Biochemist: The target is the thiamine biosynthesis protein ThiS, from Vibrionaceae.

Target sequence: MTTTTAIQIRVNDKPVEIPADDTTLSALLTQLAMPLDATAVALNDEIVARSAWDATVLSAGDRIALFQAIAGG

Starting minibinder: RMMSRAFIRLFTLLQKRGYQSSAAAFIQMMDVIFKPGAPEPPSLDNKLADEIVSVIGKKTGGDKEIIDAAKKFSKMLSSRHRKKLLEILKNN

A model of the two together, with the target as the first chain:
Amino acid sequence: MTTTTAIQIRVNDKPVEIPADDTTLSALLTQLAMPLDATAVALNDEIVARSAWDATVLSAGDRIALFQAIAGG
Amino acid sequence: RMMSRAFIRLFTLLQKRGYQSSAAAFIQMMDVIFKPGAPEPPSLDNKLADEIVSVIGKKTGGDKEIIDAAKKFSKMLSSRHRKKLLEILKNN
Repeated sequence: MTTTTAIQIRVNDKPVEIPADDTTLSALLTQLAMPLDATAVALNDEIVARSAWDATVLSAGDRIALFQAIAGG
Repeated sequence: RMMSRAFIRLFTLLQKRGYQSSAAAFIQMMDVIFKPGAPEPPSLDNKLADEIVSVIGKKTGGDKEIIDAAKKFSKMLSSRHRKKLLEILKNN
């Protein structure tokens, strides 16, 4: 097996570890079970368009802010 | 960079103060405004920007902090983005 490390990032000021072999925003959101249609994402204070989530690679120490607009649920 | 901060400021105000349908309009705009590619410069014609601020003001009871944030954000938008945002706001 390849050596899989984890990187540590911050999500809404909480530390989160993700496997280093898939460090995309899409992978993070799947790990957190986020509703994709209802979520806005900022990486280090920059909004990341939903169409770019699959291509956006995270690094250790990145700060992710998640925003949800849908009431209820 | 500054557009992202203005977006976040306005969205956060809408969300915190309970204006969920208005906040949802900005979720819909995220892919339009922040898509990868060449930036679209802001329009010098303020008519559409003023209309955006008016619509948001009506939806939020004239909240001054929200109106000021909407003024800042709408000035950063191209004419195309202003038209699209108006469309979404009027449908929500």

Structural biologist: All the structures and binding effects here come from computation, not measurement.

Biochemist: What happens when binder Arg1 goes to Lys and Asp31 to Leu?

Structural biologist: Predicted affinity is far lower, so the starting design remains the incumbent. Originally, Arg1 rests against target Glu46, while Asp31 forms a salt bridge with target Arg50 and hydrogen-bonds to its backbone. Leucine's side chain can do neither, but the variant cannot be placed reliably, and either swap could be responsible.

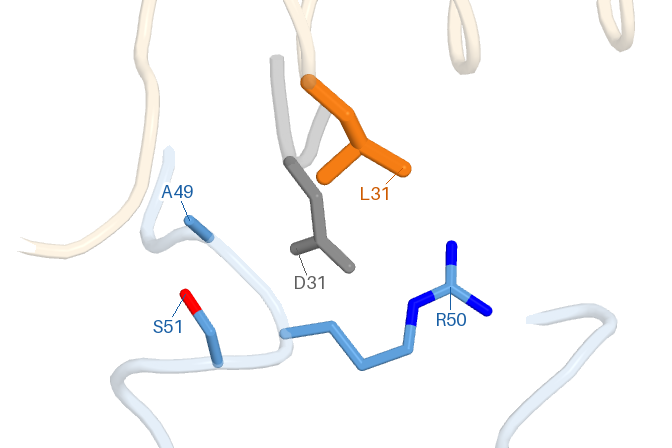
Asp31 to Leu, overlaid on the earlier pose near target Ala49, Arg50 and Ser51, with the old side chain gray, the new orange and target residues blue. Here and below, any dashes link polar atoms that lie close in one sampled model; some don't hold up in repeat predictions, and the text doesn't count them.

Biochemist: What about Ala23 to Leu, in the binder's second helix?

Structural biologist: That is expected to enhance affinity, and it becomes the incumbent. Alanine hardly reaches target Ala69, whereas leucine sits against it, probably filling a nonpolar gap. Other contacts shift too: binder Phe11 gains target Ala40 and Ile47, and binder Ile8 trades target Phe67 for Ala42.

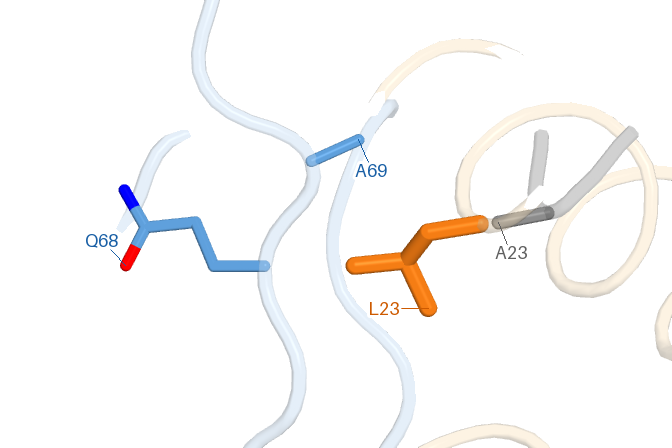
Ala23 to Leu, beside target Gln68 and Ala69.

Biochemist: And Phe11 to Leu, in the first helix?

Structural biologist: Predicted affinity is higher, so the swap is kept. Leucine retains target Phe67 but gives up Ala40 and Ile47. Meanwhile, binder Ile27 gains target Gln68 and Ala69, and binder Asp31 gains a hydrogen bond to the target's Arg50 backbone. A smaller side chain may let the second helix settle closer.

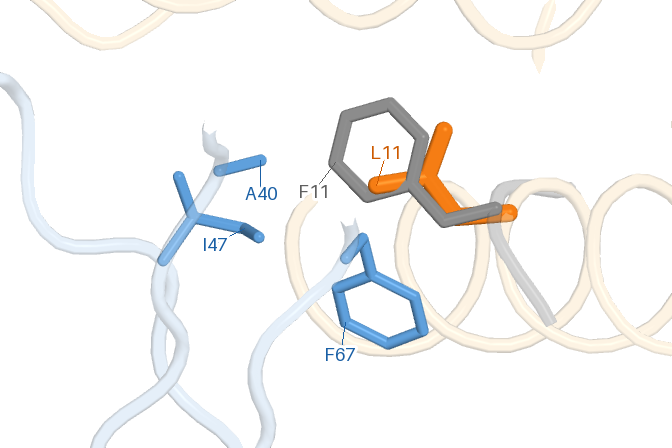
Phe11 to Leu, with target Ala40, Ile47 and Phe67.

Biochemist: How does Arg1 to Ser fare, at the binder's N-terminus?

Structural biologist: It raises predicted affinity and carries forward. In the incumbent, arginine only grazes target Glu46, despite their opposite charges. Serine hydrogen-bonds to that glutamate through both backbone and side chain, suggesting that a short, well-placed donor suits it better than a long, flexible cation.

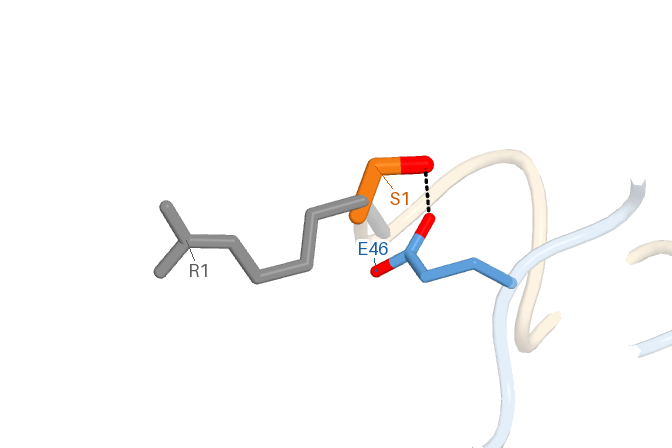
Arg1 to Ser, next to target Glu46.

Biochemist: What does Leu11 to Gln do?

Structural biologist: Expected affinity falls, and leucine stays. Glutamine still meets target Phe67, but binder Ile27 loses target Ala40. A polar amide is probably a poorer partner for that aromatic ring, since burying it means shedding water.

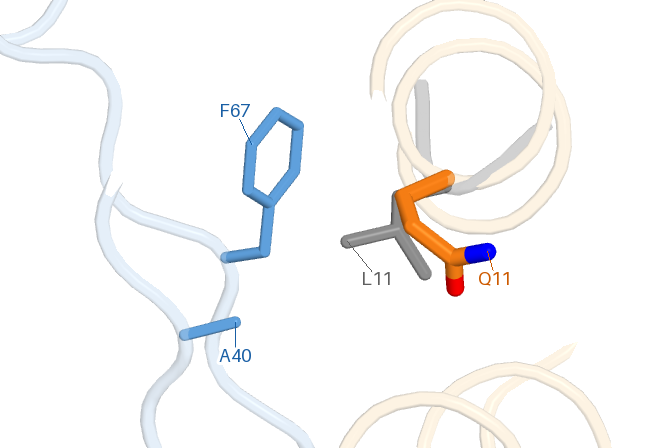
Leu11 to Gln, near target Ala40 and Phe67.

Biochemist: Suppose Ser1 to Phe comes with Gln15 to Met, in the first helix?

Structural biologist: Together they are expected to reduce affinity, so neither is kept. Phenylalanine loses serine's hydrogen bonds to target Glu46, and binder Ser4 loses its own bond to that residue. Methionine preserves glutamine's contact with target Phe67 but not its hydrogen bond to the Gln68 backbone. The polar losses plausibly explain the drop, though each swap's share is unknown.

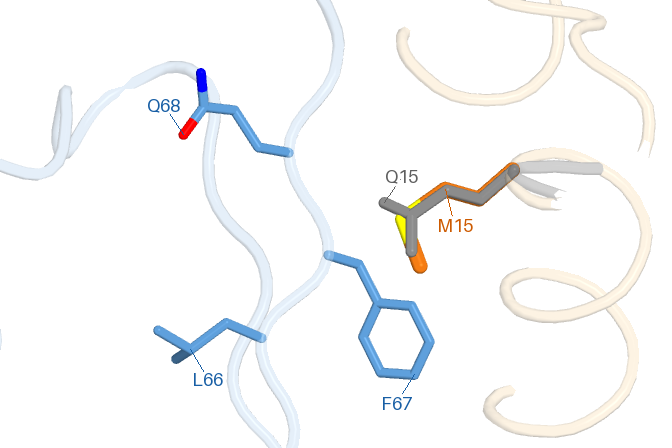
Gln15 to Met, alongside target Leu66, Phe67 and Gln68.

Biochemist: How about Ile27 to Met, in the second helix?

Structural biologist: Predicted affinity is lower, and the incumbent stands. Both side chains lie against target Ala38, Thr39, Ala40, Phe67, Gln68 and Ala69, so the contacts don't explain the difference. Perhaps flexible methionine costs more to hold still than branched isoleucine.

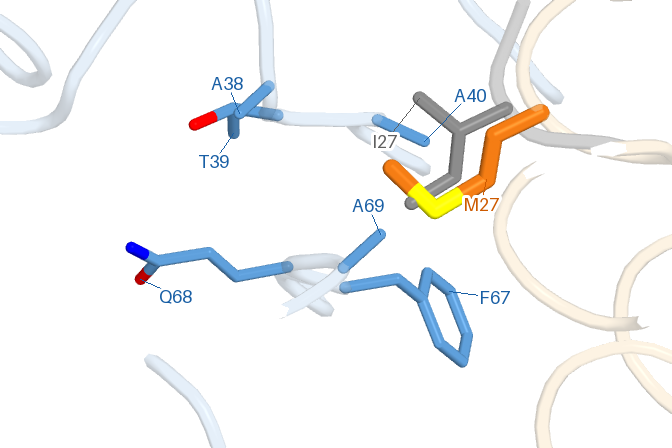
Ile27 to Met, facing target Ala38 through Ala40 and Phe67 through Ala69.

Biochemist: And Met30 to Thr in that helix, with Lys35 to Gly in the following loop?

Structural biologist: This variant has higher predicted affinity and takes over as incumbent. Methionine leans on target Ala40, Ile47 and Arg50, while threonine only brushes Ala40, Ile47 and Ala49. Binder position 35 scarcely meets the target either way. These contacts don't account for the gain, and neither swap can be credited alone.

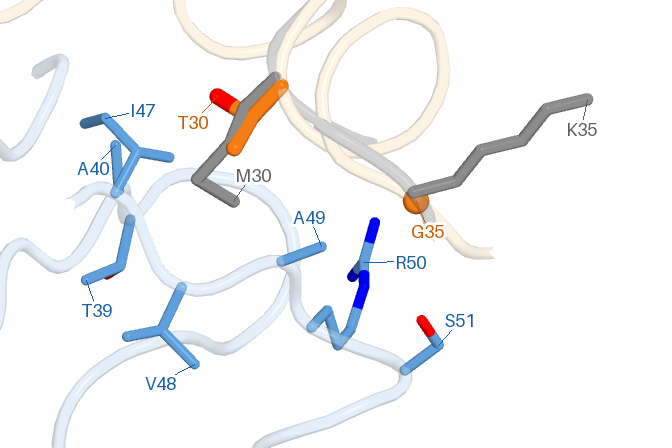
Met30 to Thr and Lys35 to Gly, near target Thr39, Ala40 and Ile47 through Ser51.

Biochemist: What comes of Gln20 to Lys, in the second helix?

Structural biologist: Predicted affinity is about the same, so glutamine remains. Its hydrogen bond to the backbone of target Ile70 gives way to glancing contacts along the target loop from Ala69 to Gly72. That bond appears dispensable.

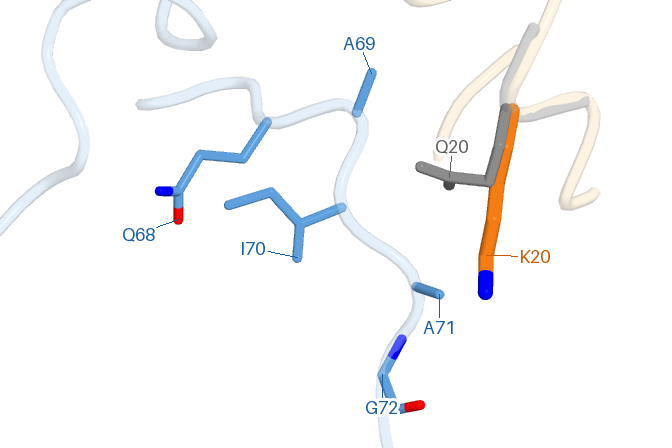
Gln20 to Lys, beside target Gln68 through Gly72.

Biochemist: And Leu23 to Arg?

Structural biologist: The swap is expected to reduce affinity and is dropped. Arginine hydrogen-bonds to the backbone of target Gln68 but forfeits leucine's packing against Ala69. Since alanine also ranks below leucine, this spot seems to reward substantial nonpolar contact.

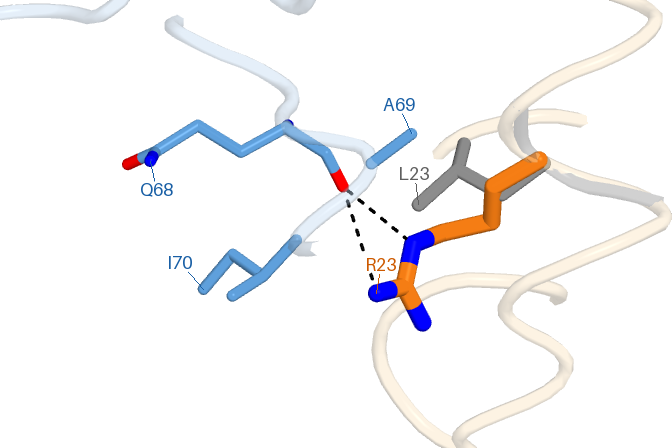
Leu23 to Arg, with target Gln68, Ala69 and Ile70.

Biochemist: What about Phe7 to Met, in the first helix?

Structural biologist: Expected affinity hardly moves, and the incumbent keeps phenylalanine. Either residue covers target Ile47, which binder Thr30 also contacts in the variant. A hydrophobic side chain seems sufficient here, with or without a ring.

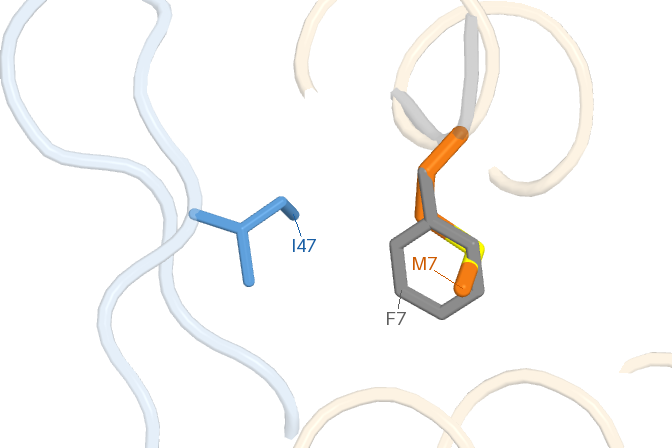
Phe7 to Met, next to target Ile47.

Biochemist: How does Leu11 to Trp compare?

Structural biologist: Predicted affinity is much lower, so leucine holds its place. Tryptophan reaches target Gln68 as well as Phe67, and binder Ile8 gains Phe67, but binder Ile27 loses Gln68. As with phenylalanine here, a bulky ring may keep the second helix from seating well, even while adding contacts of its own.

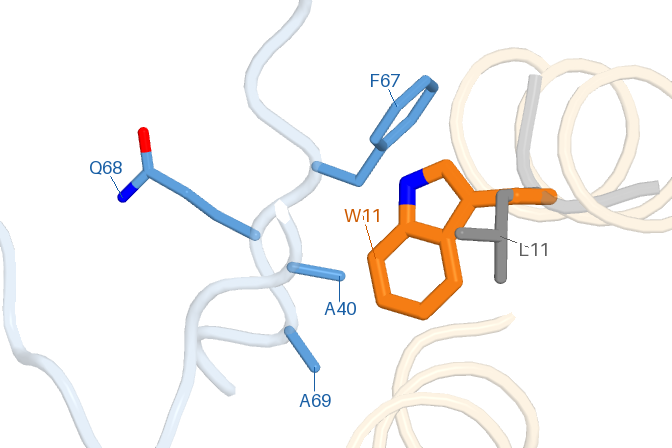
Leu11 to Trp, among target Ala40, Phe67, Gln68 and Ala69.

Biochemist: And Gln20 to Val?

Structural biologist: There is little change in predicted affinity, and the swap isn't adopted. Valine exchanges the hydrogen bond to the target's Ile70 backbone for nonpolar contact with Ala69. With glutamine, lysine and valine all comparable, the position looks tolerant.

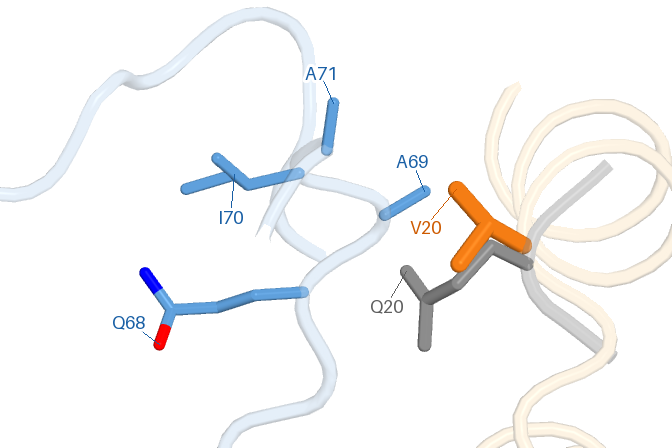
Gln20 to Val, near target Gln68 through Ala71.

Biochemist: What happens with Asp31 to Glu, in the second helix?

Structural biologist: Predicted affinity is essentially level, so aspartate stays. The longer glutamate loses the salt bridge and packing with target Arg50 but keeps the bond to its backbone. It also rests against target Ser51 and hydrogen-bonds to its backbone and side chain, which may compensate.

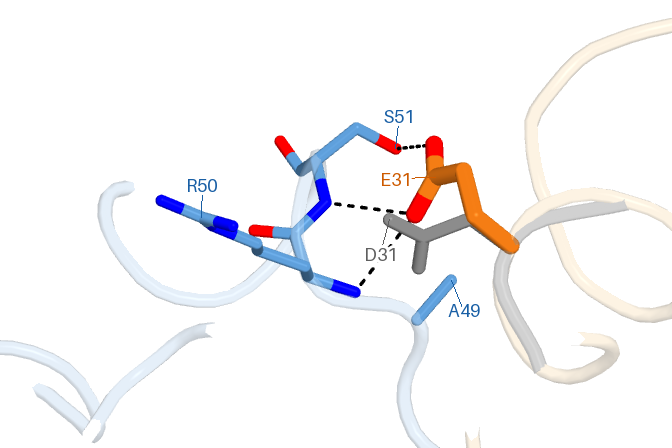
Asp31 to Glu, with target Ala49, Arg50 and Ser51.

Biochemist: What about Ser4 to Leu with Leu11 to Val, both in the first helix?

Structural biologist: The pair is expected to reduce affinity sharply, leaving the incumbent in place. Ser4 nestles against target Glu46 and Ile47, hydrogen-bonding to the former's side chain and the latter's backbone, while Leu11 meets target Phe67. No dependable binding arrangement emerges for the variant. Leucine lacks serine's hydroxyl and valine may be too short, but their effects can't be separated.

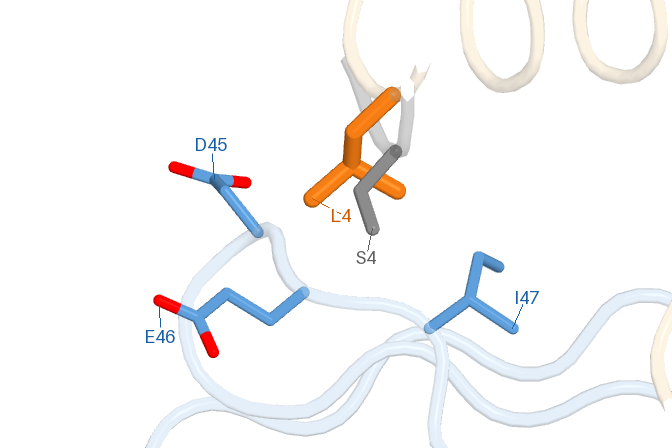
Ser4 to Leu, beside target Asp45, Glu46 and Ile47.

Biochemist: And Arg5 to Lys, in the same helix?

Structural biologist: Expected affinity is much the same, and arginine is retained. It only skims target Asp45 and Glu46, and lysine only skims Asp45. Keeping the positive charge at such a peripheral position presumably disturbs little.

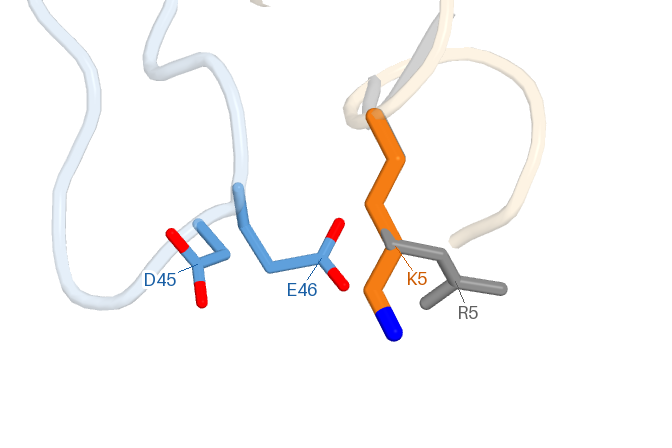
Arg5 to Lys, near target Asp45 and Glu46.

Biochemist: Which design ranks best overall?

Structural biologist: The one carrying Arg1 to Ser, Phe11 to Leu, Ala23 to Leu, Met30 to Thr and Lys35 to Gly. Its predicted affinity is far higher than the starting design's, and its interface is modelled with confidence.

Its sequence: SMMSRAFIRLLTLLQKRGYQSSLAAFIQMTDVIFGPGAPEPPSLDNKLADEIVSVIGKKTGGDKEIIDAAKKFSKMLSSRHRKKLLEILKNN

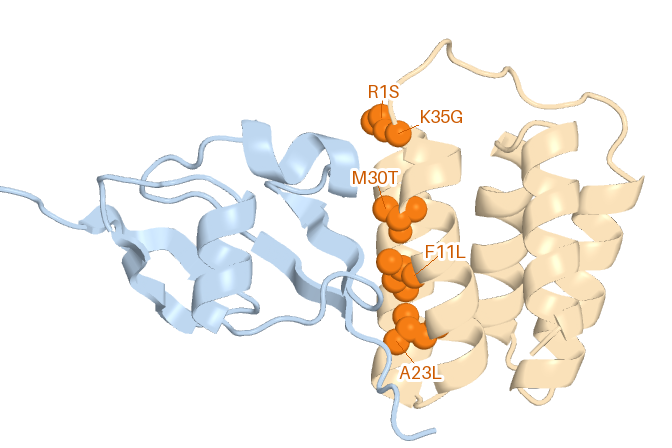
The whole final complex, with the target pale blue, the binder pale orange and side chains that differ from the start as orange spheres.

Biochemist: So what does this target want from a binder?

Structural biologist: The predictions favor a hydrophobic center of well-sized side chains. Binder Leu11 meets target Phe67, binder Leu23 covers target Ala69, and binder Ile27 spans the target strands bearing Ala40 and Phe67. Binder Phe7, Ile8 and Phe34 gather around target Ile47, with methionine a comparable option at 7.

Around that center, they favor hydrogen-bonding groups on the binder: Ser1 and Ser4 for target Glu46, Gln15 for the target's Gln68 backbone, and either acidic residue at 31 for the target's Arg50 region. Binder Thr30 and Gly35 are favored as a pair, while position 20 tolerates variety and position 5 accepts arginine or lysine.

They argue against aromatic bulk or glutamine at binder position 11, alanine or arginine at 23, and methionine at 27. Hydrophobic replacements at 1, 4, 15 and 31 also look unfavorable, though that evidence comes only from paired swaps.